# Substitutions in a minibinder against an ACT domain

One leucine on the target offers a binder both a greasy side chain to pack against and a backbone open to hydrogen bonding. It belongs to an ACT domain-containing protein from unclassified Acidobacteriota.

The target sequence, possibly one domain of that protein: MPVVPQLVVTAANRPGTLARVCETLAAGRVNITGLDCSGPQRQIRLLVNNTGRAERLLRKAGVRARVEEVLAVTLPDRPGSLARVARKLARAGININYGYATVPRGSRRATIVLGVGSPRRAARRAR

The starting binder, 67 residues in three helices: MSEEDRNAFKELSKGWVAKYQNSGVSRKEIEEMLEFRKEQAAKLPPGSIAAVFYEAQIEILEEILKR

The two are predicted to dock like this:
């Protein structure tokens, strides 16, 4: 399973932070390819097309963010695709800390993003 | 969409969602998480794999709120 970088904005509970993040990245010509703002403590989690540039842009804009690694699995839109992934993770003994899906509007394909304790070890064990 | 897909992911996710209960997350916060996922699912094609992923989470959150 692919391991990818994800940005986490740590002061996301302040009003207007999501708008400022989106505007900052758009002005710097970085595309957001995945977004979740619904987990505990309301942290904003982002996948982008250029993580290093996004991190620098956010820092210059006064937005605190860190990079962490996550599992990102692109699923075909077919019966059994989600069950197959779930069984691979269960067999590997991988505990999920959080998860979200990222899709273009109207798309039937999805990338499932999973936060886990040791992403590189999890990806190796669940290949 | 396969019911097997939904059930398998629900089983895998039970530990993840149970952390919300055990971490002191309020009922109101759980309701907000539920509403957000309903909003995301509503934007997706019915029966798509991403919609099923969110529907599995919605079911777990609704079970928590019944307690």
């Amino acid at each position: 399973m692919p391991v990818v970088p994800q940005l986490v904005v740590t002061a996301a509970n302040r009003p207007g932070t999501l708008a400022r993040v989106c505007e900052t990245l758009a002005a710097g010509r970085v595309n957001i390819t995945g977004l979740d703002c619904s987990g505990p403590q309301r942290q904003i989690r982002l996948l982008v097309n250029n993580t290093g540039r996004a991190e620098r842009l956010l820092r210059k804009a006064g937005v605190r963010a860190r990079v962490e690694e996550v599992l990102a699995v692109t699923l075909p839109d077919r019966p059994g695709s989600l069950a197959r992934v779930a069984r691979k993770l269960a067999r590997a003994g991988i505990n999920i800390n959080y998860g979200y899906a990222t899709v273009p509007r109207g798309s039937r394909r999805a990338t499932i993003v999973l936060g886990v304790g040791s992403p590189r070890r999890a990806a190796r064990r669940a290949r | 969409m396969s019911e097997e897909d939904r059930n398998a992911f629900k089983e895998l996710s039970k530990g993840w969602v149970a952390k919300y209960q055990n971490s002191g997350v309020s009922r109101k916060e759980i309701e907000e998480m539920l509403e957000f996922r309903k909003e995301q699912a509503a934007k997706l094609p019915p029966g798509s794999i991403a919609a099923v992923f969110y529907e599995a989470q919605i079911e777990i959150l609704e079970e928590i709120l019944k307690r």

Every structure and binding effect here is inferred by computation, not observed in an experiment. Each design modifies the reference, the best binder so far, and its substitutions carry forward only if it becomes the new reference.

## Methionine in place of Phe9

Can a flexible chain replace this ring in helix 1? Predicted binding is about unchanged. Methionine rests against the target's Leu82, the leucine introduced above, just as phenylalanine does. The starting binder remains the reference.

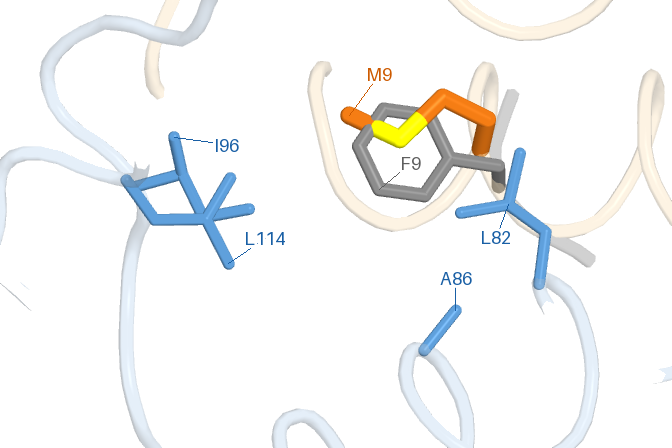
Methionine (orange) in place of Phe9 (gray), with target Leu82, Ile96 and Leu114 (blue). Each close-up shows one of several predicted models, with close polar atoms joined by dashes; only those that persist from model to model count as bonds in the text.

## Leucine in place of Ala8, tyrosine in place of Leu12, glutamate in place of Tyr20, valine in place of Pro46

What comes of reworking helix 1 and a loop together? The design underperforms in silico and has no reliable placement. In the reference, Ala8 meets target Ala83, and Leu12 nestles among target Ala86, Leu89, Ala90 and Ile96. Larger residues may crowd this surface, though no substitution is isolated.

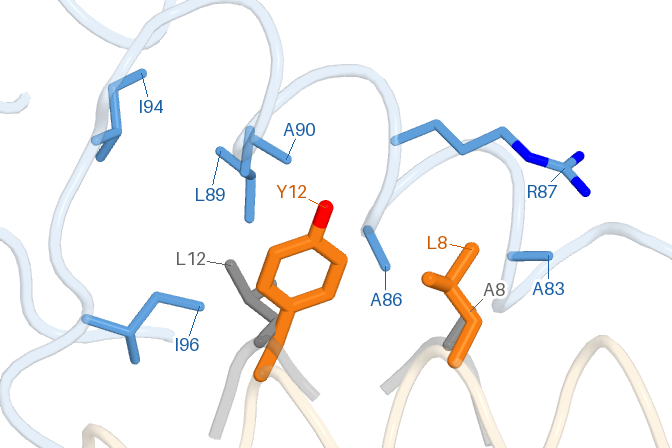
Tyrosine in place of Leu12 and leucine in place of Ala8, with target Ala83, Ala86 and Leu89.

## Phenylalanine in place of Leu12, tyrosine in place of Lys19, threonine in place of Ala50, phenylalanine in place of Tyr54

How does a more aromatic face fare? It is predicted to bind worse, in an uncertain orientation. Leu12's hydrophobic fit and Lys19's hydrogen bond to target Asn97 are at stake, and phenylalanine lacks the hydroxyl Tyr54 can offer the target's Ala101 backbone. Any of these could matter.

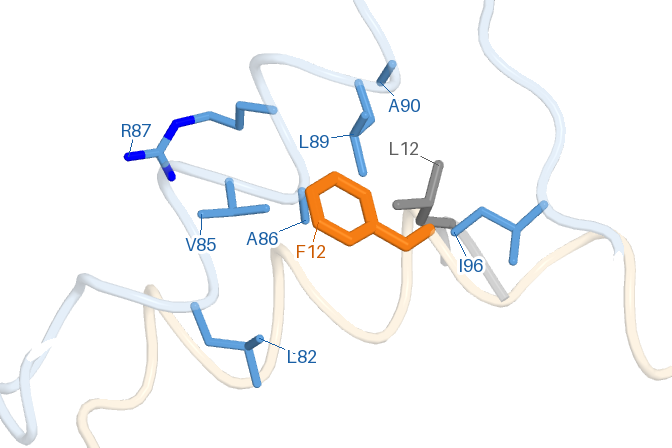
Phenylalanine in place of Leu12, overlaid on the reference pose, with target Ala86, Leu89 and Ile96.

## Leucine in place of Lys19

Does this helix 1 position need its charge? Expected affinity holds roughly level, so the reference stands. Packing against target Asn97 replaces a hydrogen bond to it, apparently an even trade.

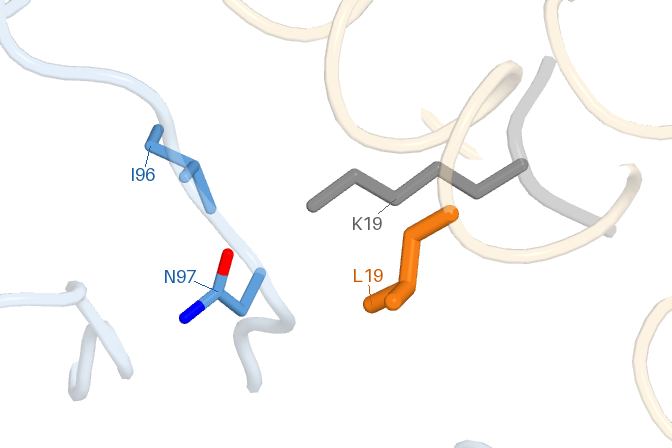
Leucine in place of Lys19, with target Ile96 and Asn97.

## Glutamine in place of Glu4, glycine in place of Ala8, leucine in place of Lys19, alanine in place of Ile49

What if that leucine arrives with company? The combination is expected to reduce affinity, and its contacts are unresolved. Glutamine cannot keep Glu4's salt bridge to target Arg87, glycine may loosen helix 1, and alanine offers target Leu75 and Leu82 less surface than Ile49 does. Their shares cannot be separated.

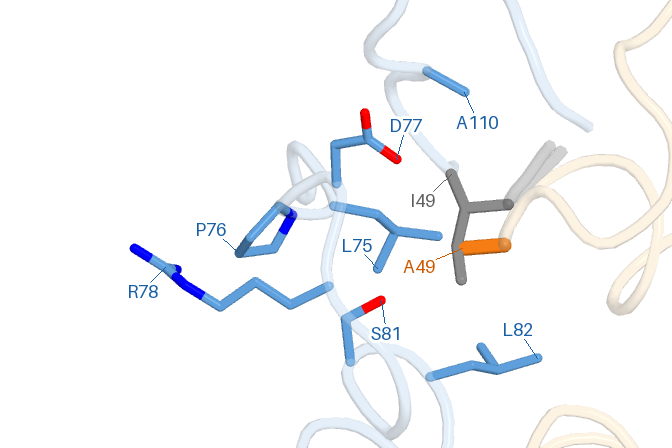
Alanine in place of Ile49, with target Leu75, Asp77 and Leu82.

## Leucine in place of Tyr20

What does a smaller residue do late in helix 1? It is predicted to boost binding, and this design becomes the reference. Leucine only grazes target Pro40, where tyrosine packs, but binder Met33 now meets that proline and binder Trp16 gains a backbone hydrogen bond with target Ile96. The benefit may come from these neighbors settling in.

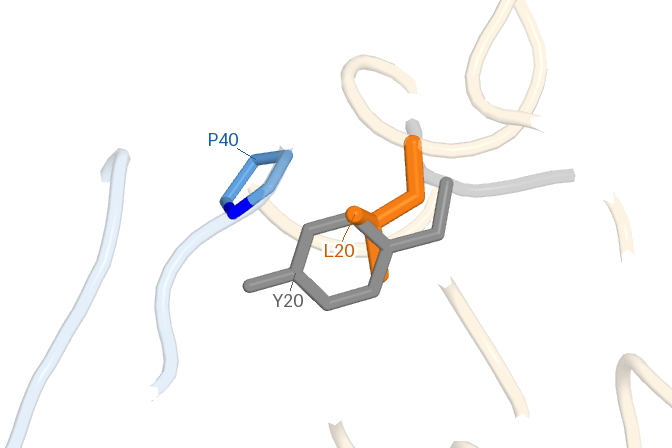
Leucine in place of Tyr20, with target Pro40.

## Tyrosine in place of Asp5, leucine in place of Val25, asparagine in place of Glu29, tyrosine in place of Ile49

How do substitutions across all three helices play out? The design is predicted to bind far more weakly, with no dependable model of the complex. Asp5 and Ile49 normally grip the target between Asp77 and Ala83, where bulky rings may not fit. The other two substitutions could disturb contacts with target Pro40 and Gln41.

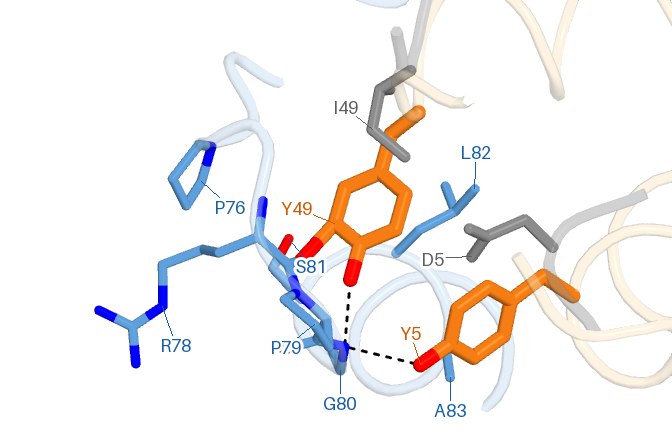
Tyrosines in place of Ile49 and Asp5, with target Gly80, Ser81 and Leu82.

## Phenylalanine in place of Lys19

Does a ring suit position 19? The substitution is predicted to diminish binding. Lysine lies against target Asn97 in the reference, while the new design cannot be placed with confidence. Since leucine is tolerated in the starting binder, ring shape is a likelier cause than lost charge.

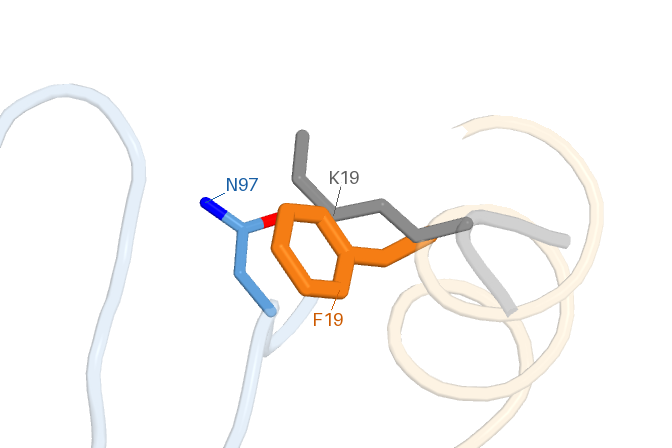
Phenylalanine in place of Lys19, with target Asn97.

## Methionine in place of Arg37

What happens when helix 2 gives up this charge? The design underperforms in silico, and its binding geometry is unclear. Arginine hydrogen-bonds to target Ser38, and methionine's side chain has no donor, which may explain the loss.

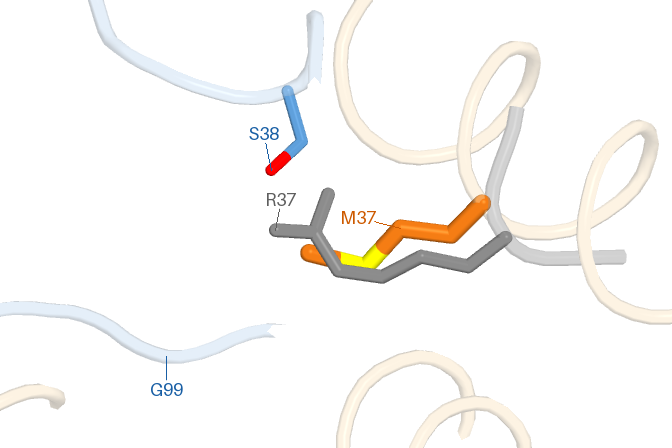
Methionine in place of Arg37, with target Ser38 and Gly99.

## Tyrosine in place of Met33, proline in place of Ser48, methionine in place of Phe53, phenylalanine in place of Tyr54

Can the rings be redistributed and a loop stiffened? The result is predicted to bind worse, without a trustworthy pose. Phe53 normally covers target Leu82, Gly99, Tyr100, Ala101 and Ile112, while Tyr54 bonds to the Ala101 backbone. Weakening that pair is plausible as a cause, but so are crowding at target Pro40 and strain from the new proline.

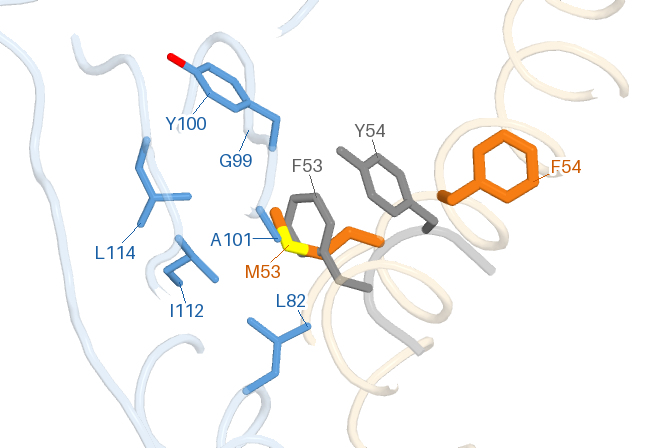
Methionine in place of Phe53 and phenylalanine in place of Tyr54, with target Leu82, Tyr100 and Ala101.

## Asparagine in place of Asp5

Is an amide equivalent to an acid early in helix 1? The swap is expected to reduce affinity and leaves the pose in doubt. Asp5 hydrogen-bonds to the backbone of target Gly80, Leu82 and Ala83, at the start of a helix. Such sites expose NH groups and favor negative charge, which probably gives aspartate the edge.

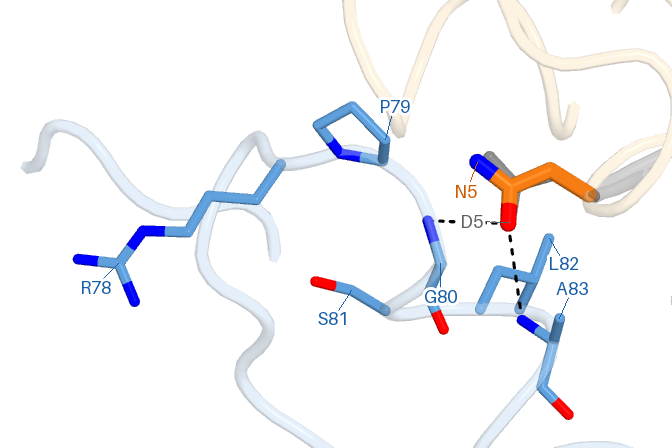
Asparagine in place of Asp5, with target Gly80, Leu82 and Ala83.

## Methionine in place of Lys19

How does a neutral, unbranched chain do here? The design is predicted to bind more tightly and becomes the reference. Both residues lean on target Asn97, so the contacts leave the gain unexplained. Methionine may adapt to that surface more readily than leucine or a ring.

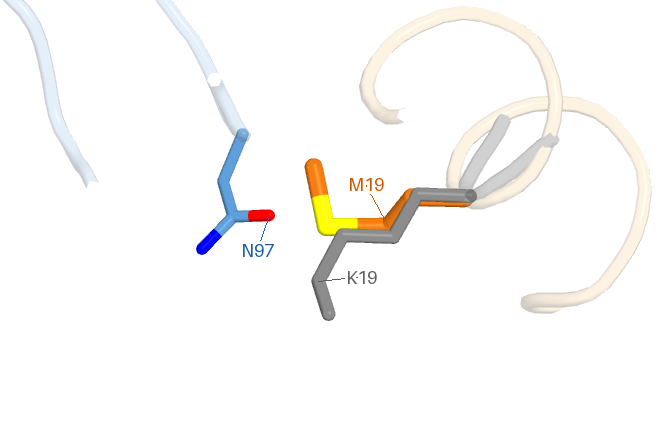
Methionine in place of Lys19, with target Asn97.

## Tyrosine in place of Leu44

What does extra bulk do in the loop before helix 3? It is predicted to diminish binding. Tyrosine packs against target Val103, which leucine merely brushes, and binder Trp16 gains a hydrogen bond to the target's Asn97 backbone. These added contacts do not account for the outcome.

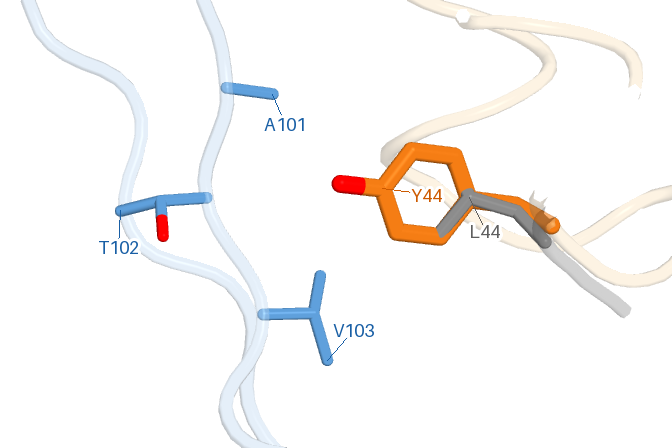
Tyrosine in place of Leu44, with target Ala101, Thr102 and Val103.

## Glutamine in place of Glu29, isoleucine in place of Phe36, lysine in place of Arg37, tyrosine in place of Leu44

And if that tyrosine accompanies a remodeled helix 2? This design outperforms the reference in silico, and all four substitutions carry forward. Where arginine now barely reaches the target, Lys37 hydrogen-bonds to its Ser38 and its Gly99 backbone. Gln29 bonds to the target's Pro40 backbone, and Ile36 trades target Cys37 for Arg42. Because tyrosine alone underperforms, helix 2 probably contributes, though no single residue can be credited.

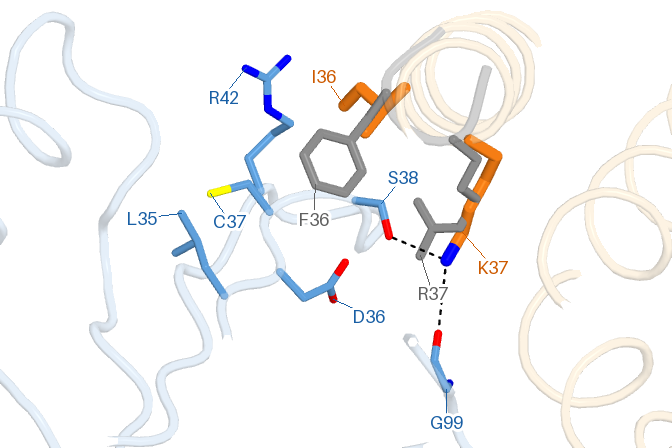
Isoleucine in place of Phe36 and lysine in place of Arg37, with target Ser38, Arg42 and Gly99.

## Methionine in place of Phe9, revisited

How does this substitution behave in the current reference? It is predicted to bind far worse. Phe9 by now reaches target Ile96 and Leu114 as well as Leu82, while methionine keeps only Leu82. Binder Lys37 also loses its bond to target Gly99. A once neutral swap seems to become costly when the ring is more fully engaged.

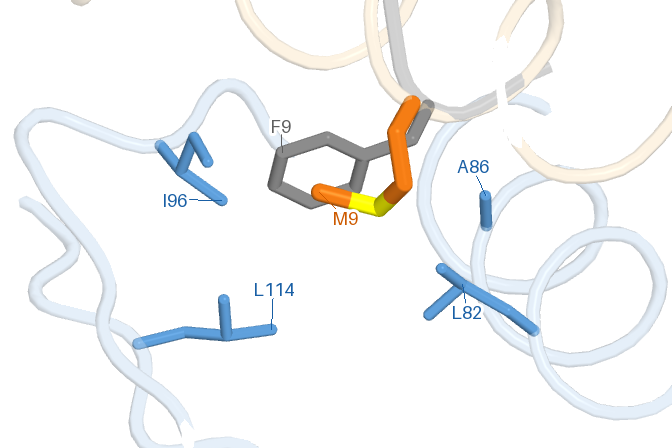
Methionine in place of Phe9, with target Leu82, Ile96 and Leu114.

## Valine in place of Ile49

Does one carbon matter at the start of helix 3? Removing it is expected to reduce affinity sharply. Valine keeps the backbone hydrogen bond to target Asp77 but exchanges target Arg78, Ser81 and Leu82 for Leu75 and Ile112. Binder Asp5 also loses its bond to target Leu82, suggesting that isoleucine's reach helps seat this whole region.

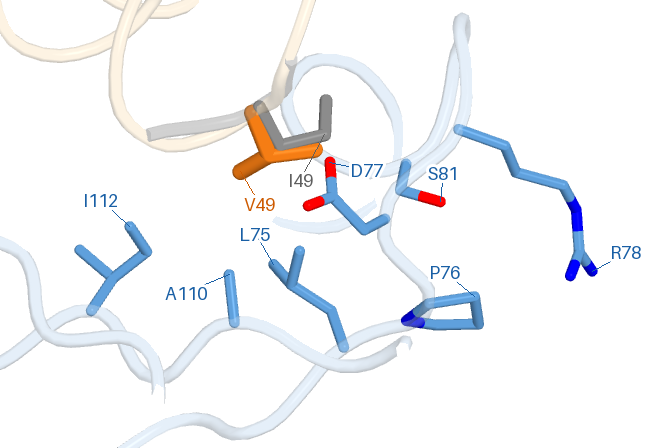
Valine in place of Ile49, with target Leu75, Asp77 and Ile112.

## Serine in place of Met1

What about a small polar residue at the N-terminus? The design outperforms in silico and becomes the reference. Either residue only skims target Pro79 and Gly80. Binder Ile49 regains target Leu75, but nothing local explains the improvement.

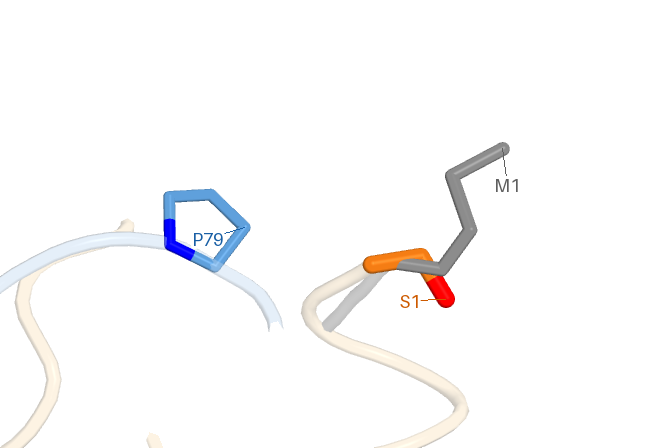
Serine in place of Met1, with target Pro79.

## What the target wants from a binder

The best design carries Ser1, Met19, Leu20, Gln29, Ile36, Lys37 and Tyr44. It is predicted to bind far more tightly than the starting binder, through a confidently modeled interface.

Its sequence: SSEEDRNAFKELSKGWVAMLQNSGVSRKQIEEMLEIKKEQAAKYPPGSIAAVFYEAQIEILEEILKR

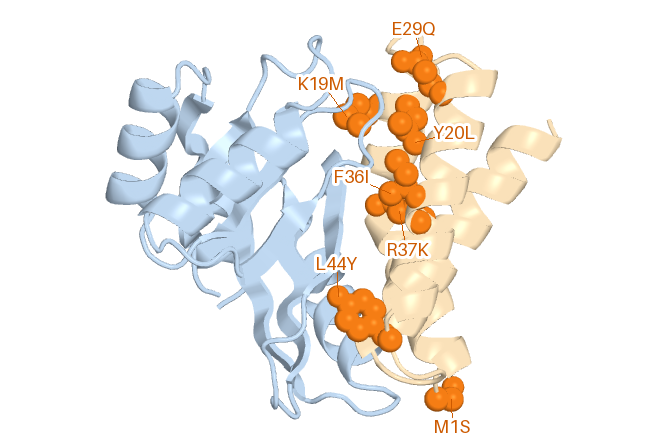
The final complex, with the target pale blue, the binder pale orange and substituted side chains as orange spheres.

The predictions favor a binder that surrounds target Leu82, with aspartate at position 5 for its backbone, and phenylalanine at 9 and isoleucine at 49 for hydrophobic packing. Even the conservative asparagine, methionine and valine, respectively, are best avoided there. Binder Leu12, Trp16, Phe53 and Tyr54 extend the interface over the target's helix and strands, though none is tested alone.

Around that core, the predictions favor methionine over a ring at binder position 19, leucine over tyrosine at 20, and a positively charged hydrogen-bond donor at 37, facing target Ser38. They generally disfavor added aromatic bulk, even where it makes a new contact.